# A nanobody against isopentenyl-diphosphate delta-isomerase

An arginine projects from a strand of the target, offering a charged tip and a long stem against which other side chains can rest. Aromatic residues lie nearby, along with a helix bearing several glutamates. The target is isopentenyl-diphosphate delta-isomerase from Planctomycetes bacterium Poly30, and the binder is a nanobody of 123 residues. Nothing here is measured in the laboratory: all structures and effects on binding are computed.

Target sequence: MSADQDPAMSPWGPRASEKLILVNEGDEVVGTATRAACHEGDGLLHRAFSVYLFDALGRLMIHRRHGSKPLWPGFWSNSCCSHPRHGEDVLEAARRRTKEELGLDVELVPIHRYAYRARYGDVGSEYELVHVFVGRCDPEEIDPDPEEIADLRLFDVEAMDEAIGEESIFTPWFRMAWPTVKERWEKALA

Starting nanobody: QVQLQESGGGLVQAGGSLRLSCTASGRTFSALDFGWFRQAPGKEREFVATVASYRGRTDYADSVKGRFTISRDNAKNTVYLQMNSLKPEDTAVYYCAAAFLAFSRDEDKYKYWGQGTQVTVSS

Co-folded model of the target and the binder:
Amino acid sequence: MSADQDPAMSPWGPRASEKLILVNEGDEVVGTATRAACHEGDGLLHRAFSVYLFDALGRLMIHRRHGSKPLWPGFWSNSCCSHPRHGEDVLEAARRRTKEELGLDVELVPIHRYAYRARYGDVGSEYELVHVFVGRCDPEEIDPDPEEIADLRLFDVEAMDEAIGEESIFTPWFRMAWPTVKERWEKALA
Amino acid sequence: QVQLQESGGGLVQAGGSLRLSCTASGRTFSALDFGWFRQAPGKEREFVATVASYRGRTDYADSVKGRFTISRDNAKNTVYLQMNSLKPEDTAVYYCAAAFLAFSRDEDKYKYWGQGTQVTVSS
């Protein structure tokens, strides 16, 4: 019995059969596919989001992905990333996952949208049309889900610029989006 | 770049206490993780303690647990190592080290290093 037939046994985790929203480059819905199918091989282009949370001192909250994640396990990444479910609004999905993964109920502001593909060896790929959101956090209120998040840090912009050059440490989507987030976050949250 | 300077070393009797300080220059202090390492004459440098930039999480070598406390004061750009119940085997040069995302016992994870401060514990 292959792991693909039992969501709890899937290399993509217990949500492997969850339906994601397939889109074209214009962010138009073209279908659905399982979470597993979207990430196998070269991936299928699906709607996703990235959240970047800044505290009152202008420090970005970044997290270390749990070692059990199938793609980029143990890498450092922005505050929260995931996918809307079929039929779910992307902003509502971003708020929901931020609450689930970080224990935070925050207002989010859209600042960017882009598509990318990144392959992780022979394991699979991310192929996403990403809605990028920024918001505020209080570091004292963060309550991370230990099954999703192995570690956390707060980096001001200068420290983040200095650190982000390490490809072996940071996820490719974080490295791709950081210049745009850095440019736009203050105005968006003003 | 980050520059680190240790102070507070010296000669102390066994059972005594010392507090080491590590002052950091640069604008990224609050994002750095810090460690203390030590090297006795003729021995390899070994891990003593580390403190993370987030929520002040700490880790210690087994040989110093309960006796040493690492702490940080971001307002003063300073990391401390409080050393209590000192033993002759604690005699060493103590080094402050720092890097981004380096909450680790592994000295190879640390990018910036101080010049060291001598601690001598007489029996």

Residues are numbered sequentially along each chain, not by an antibody scheme. The arginine is target R153, and in the starting model it forms a salt bridge with binder D33 in CDR1. CDR2 lies along target residues 151 to 154 and reaches P139 and I142, while CDR3 meets the aromatic residues and the helix. Each mutant is made from the best design so far, called the reference, and compared with it.

## 1. A31S

Consider A31S. Relative to the reference, the predicted affinity is essentially unchanged.

Binder A31, in CDR1, packs against target F155. Serine keeps that contact and adds hydrogen bonds to the backbone and side chain of target D156. Hydrogen bonds formed on binding replace bonds to water, which may explain why these bring no net gain. The starting design remains the reference.

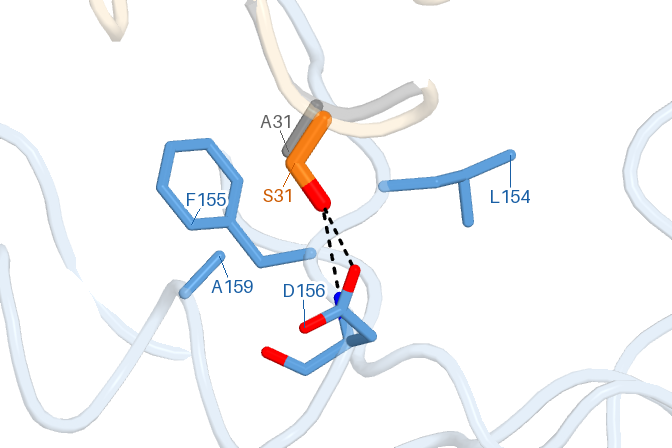
A31S beside target L154, F155, D156 and A159, with the old side chain in gray, the new one in orange and target residues in blue. Dashes in these pictures mark polar contacts in a single prediction; some don't hold up in repeat predictions, and the text doesn't count them.

## 2. D33N

The D33N mutant is expected to bind far more weakly than the reference.

Asparagine has nearly the shape of aspartate but no charge, so it cannot preserve the salt bridge to target R153. The model no longer places the nanobody with confidence. So large a response to so small a change suggests that the negative charge matters, and D33 stays.

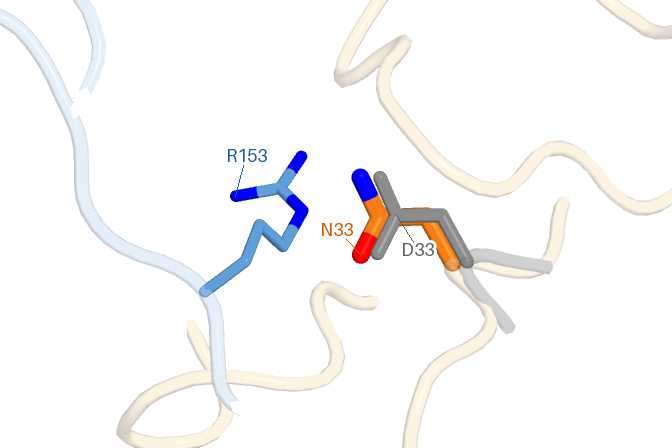
D33N beside target R153.

## 3. L101E

The next substitution is L101E. The predicted outcome is a steep decline in binding.

Binder L101, in CDR3, sits against target W76, F155, F170 and R153. The glutamate mutant has no reliable docked structure. Although an arginine is at hand, the surroundings are mostly aromatic, and stripping water from a carboxylate there is probably too costly. Leucine is retained.

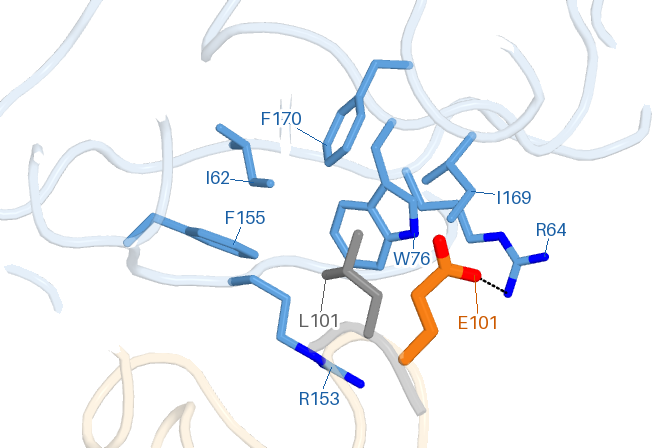
L101E among target W76, R153, F155 and F170.

## 4. A31D and L101M

With A31D and L101M in place, the binder falls far short of the reference in predicted binding.

Both original residues touch target F155, and their replacements leave the binding mode uncertain. Aspartate at 31 would bring a negative charge near target D156, while methionine trades leucine's compact branch for a longer, flexible chain. Either could be responsible, and neither is carried forward.

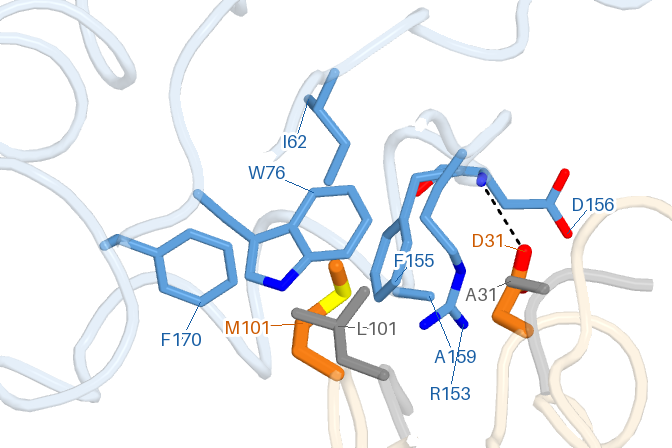
L101M and A31D with target W76, R153, F155, D156 and F170.

## 5. Y54R and R57H

If Y54R and R57H are applied, binding is predicted to drop sharply.

In CDR2, binder Y54 lies against target I142, L152, R153 and L154. Binder R57 pairs with target D151, although it also sits near the like charge of R153. No dependable pose emerges for the mutant. It puts a charge on a largely nonpolar patch and probably gives up a salt bridge, but the two effects cannot be separated. The reference stands.

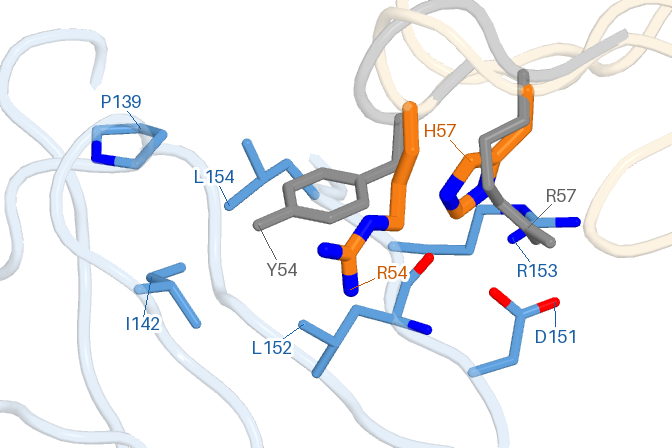
Y54R and R57H, laid onto the earlier design's pose, with target P139, I142, D151, L152, R153 and L154.

## 6. T28N, R57Y and F103Q

Consider T28N, R57Y and F103Q together. The computed affinity is greatly lowered.

In the reference, binder T28 rests on target A159, R57 pairs with target D151, and F103 only grazes target R153. The mutant cannot be docked convincingly and is set aside. Like the previous one, it removes R57, which hints that this salt bridge is useful, although both mutants carry other substitutions.

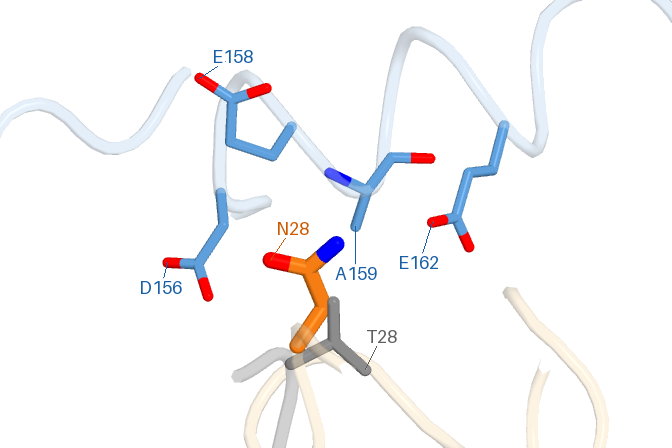
T28N near target D156, E158, A159 and E162.

## 7. D33W

The D33W mutant is predicted to show much weaker binding than the reference.

Tryptophan can stack against arginine, but here no credible complex with that arrangement or any other appears. Asparagine and tryptophan differ greatly in size and share a lack of charge, so the lost salt bridge to target R153 is the simplest explanation for both. D33 is kept.

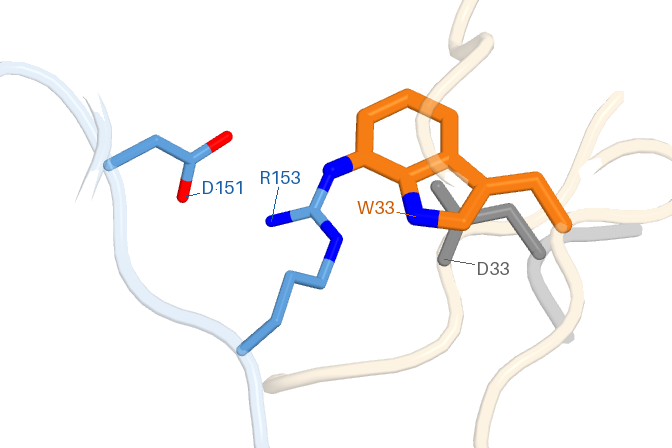
D33W near target D151 and R153.

## 8. F100L

A substitution is made in CDR3: F100L. The predicted outcome is an improvement in binding.

Binder F100 packs against target F155 and the helix residues A159, E162 and A163. Leucine touches the same residues, so the contacts alone do not explain the gain. A smaller nonpolar side chain may simply fit more easily between strand and helix. This mutant becomes the reference.

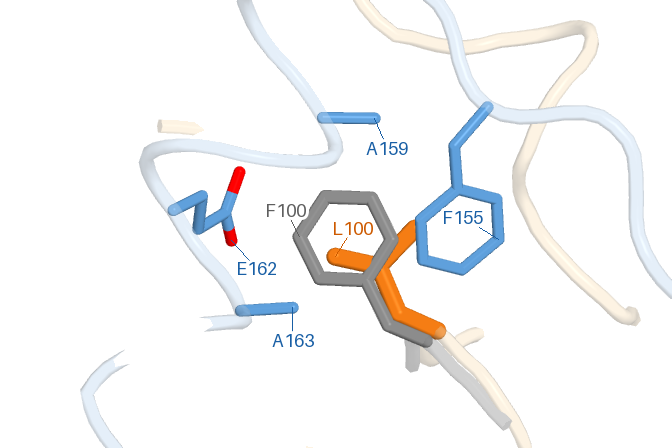
F100L against target F155, A159, E162 and A163.

## 9. L101F

With L101F in place, the binder is predicted to underperform the reference by a wide margin.

An aromatic ring might seem a natural partner for target W76, F155 and F170, yet the model loses its confidence in the complex. Together with L101E, this suggests that the pocket selects for shape as well as nonpolar character, and that the ring is too bulky or rigid. L101 remains.

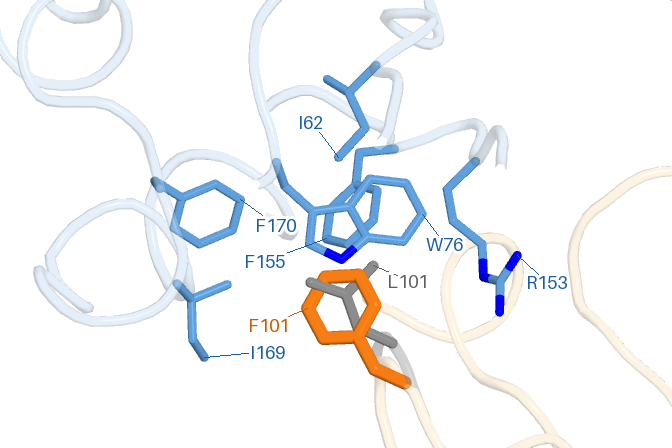
L101F among target W76, R153, F155 and F170.

## 10. T28S and A52V

If T28S and A52V are applied, predicted binding goes up.

In the current reference, binder T28 packs against target E158 and A159. Serine keeps the A159 contact, leaves E158 and forms a hydrogen bond to target D156. Position 52, in CDR2, only brushes target R153 as either alanine or valine. Elsewhere, binder Y54 gains a hydrogen bond to the backbone of target P139.

The new bonds offer a plausible explanation, but neither substitution is tested alone. Both enter the reference.

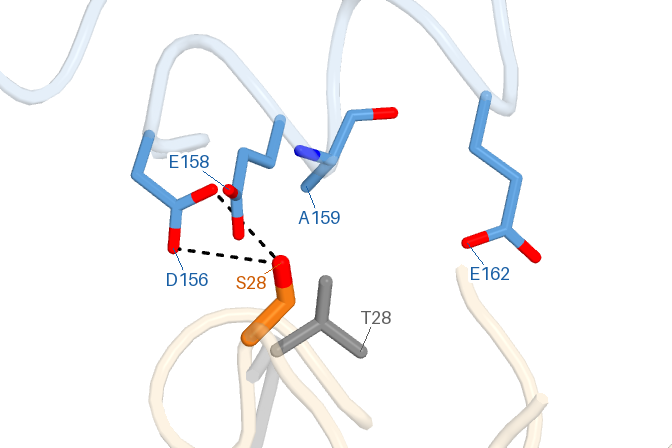
T28S near target D156, E158, A159 and E162.

## 11. D33E

Consider D33E. Relative to the reference, the predicted affinity is lowered.

Glutamate keeps the salt bridge to target R153 and also packs against it, but the surrounding contacts shift. The backbone of binder S28 now bonds to target E162, binder S30 bonds to target D156, and binder L100 reaches target I169. Meanwhile, binder R27 loses its packing on target E158, and the hydrogen bonds from S28 to target D156 and from Y54 to target P139 disappear.

The conserved charge may be why this decline is milder than those of D33N and D33W, while the extra length appears to displace the loops. The reference is unchanged.

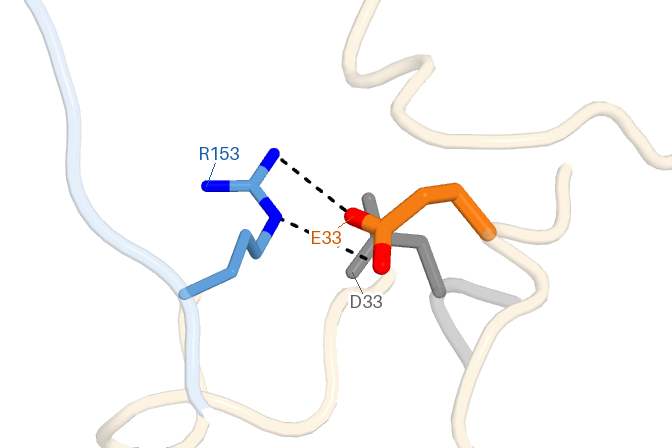
D33E beside target R153.

## 12. A31S, D33E and A99G

The mutant combining A31S, D33E and A99G is expected to bind more strongly than the reference.

Binder S31 keeps alanine's packing on target F155 and adds hydrogen bonds to the backbone of target L154 and D156. E33 again packs and pairs with target R153. Position 99, in CDR3, makes no persistent target contact before or after.

A31S alone is neutral in the starting design, and D33E alone is unfavorable, so context evidently matters. Glycine may give the loops room to accommodate glutamate, or serine may steady the shifted CDR1, but no mutant tests either idea. All three are carried forward.

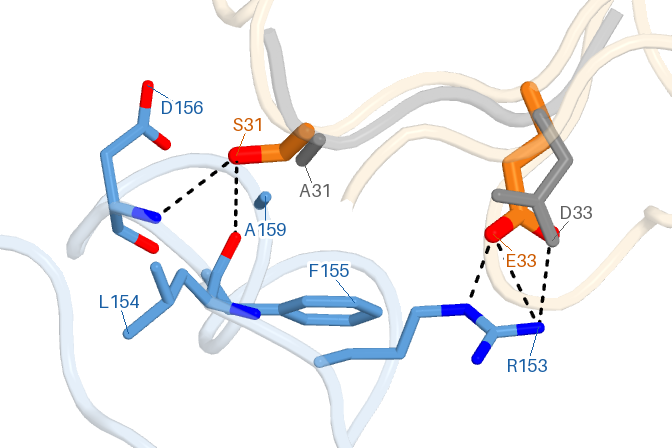
A31S and D33E with target R153, L154, F155, D156 and A159.

## 13. Y54I

A substitution is made in CDR2: Y54I. The predicted outcome is a decline in binding.

Isoleucine preserves tyrosine's packing on target L152 and L154 but loses the hydrogen bond to the backbone of target P139. Binder S28 also loses a bond to the backbone of target A159. Nonpolar contact seems to supply only part of what tyrosine offers, and Y54 is kept.

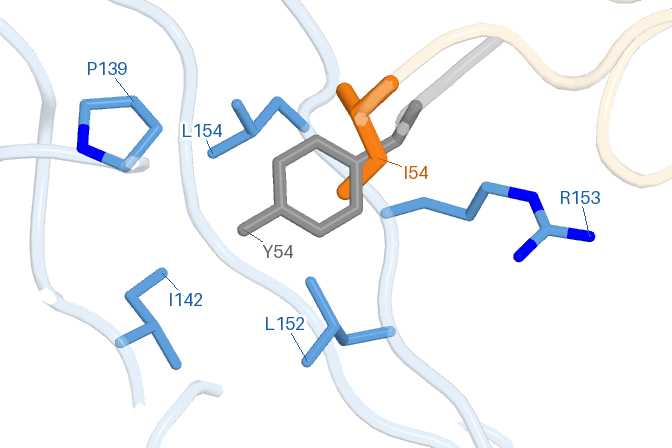
Y54I with target P139, I142, L152, R153 and L154.

## 14. R55V, L101F and F103E

With R55V, L101F and F103E in place, the binder is predicted to fall well below the reference.

Binder R55 forms hydrogen bonds to the backbone of target P139 and I142, which a valine side chain cannot make. L101 occupies the aromatic pocket, and F103 has only a glancing contact with target R153. No trustworthy complex results. L101F is very damaging alone in an earlier reference and could account for this, so little is learned about the other two. None is adopted.

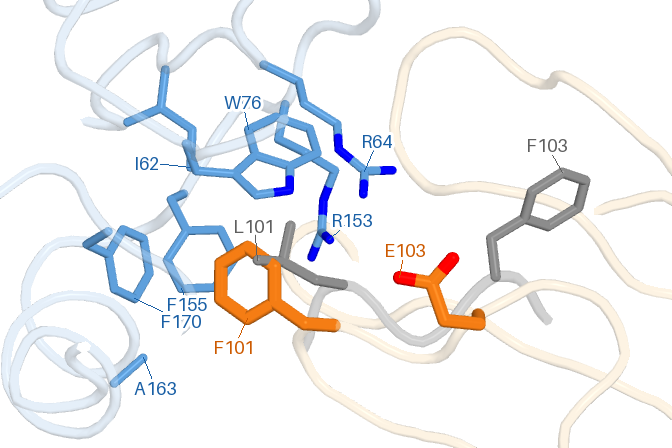
L101F and F103E with target W76, R153, F155 and F170.

## 15. Y54N

If Y54N is applied, binding is expected to go down.

Asparagine makes only marginal contact with target L152, R153 and L154 and does not bond to target P139. Binder S31 also loses its hydrogen bond to the backbone of target L154. Isoleucine offers packing and asparagine offers polarity, but tyrosine apparently succeeds by providing both with sufficient reach. Y54 stays.

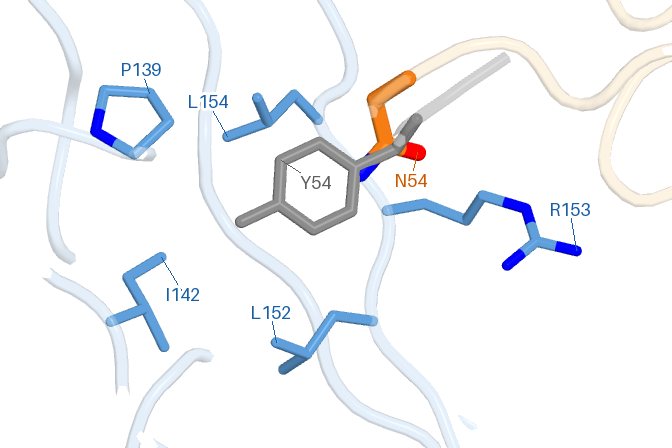
Y54N with target P139, I142, L152, R153 and L154.

## The resulting design

The best design is mutant 12, which carries T28S, A31S, D33E, A52V, A99G and F100L. It is predicted to bind far better than the starting nanobody, and its interface is modelled with confidence.

Final nanobody: QVQLQESGGGLVQAGGSLRLSCTASGRSFSSLEFGWFRQAPGKEREFVATVVSYRGRTDYADSVKGRFTISRDNAKNTVYLQMNSLKPEDTAVYYCAAGLLAFSRDEDKYKYWGQGTQVTVSS

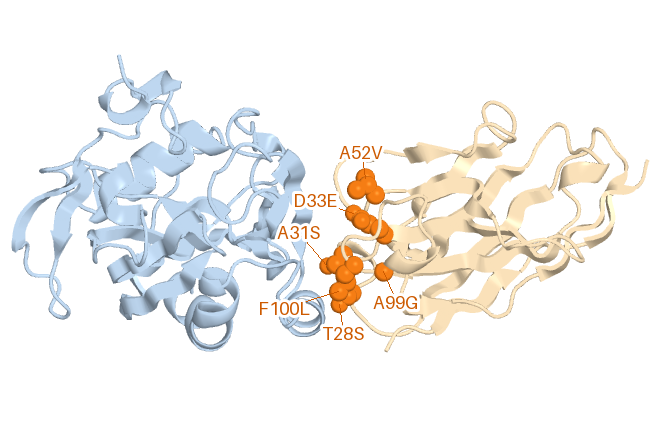
The final complex, with the target in pale blue, the binder in pale orange and side chains that differ from the start as orange spheres.

## What this target wants

The predictions favor a negative charge at binder position 33, facing target R153. Aspartate serves, while glutamate is favored only alongside S31 and G99. They also favor leucine at 101, in the pocket of target W76, F155 and F170, and leucine over phenylalanine at 100, against the helix.

In CDR2, the preferred residue at 54 is tyrosine, which packs on target L152 and L154 while bonding to the backbone of P139. Binder R55 and R57 reach the target backbone and D151, respectively, and seem worth keeping, although neither is tested alone. Serines at 28 and 31 supply small hydrogen-bonding groups around target D156. In the final model, binder V52 also packs on target R153, and binder K111 and Y112 engage target E162.

The predictions argue against a neutral residue at 33, a carboxylate or aromatic ring at 101, and a smaller substitute for tyrosine at 54.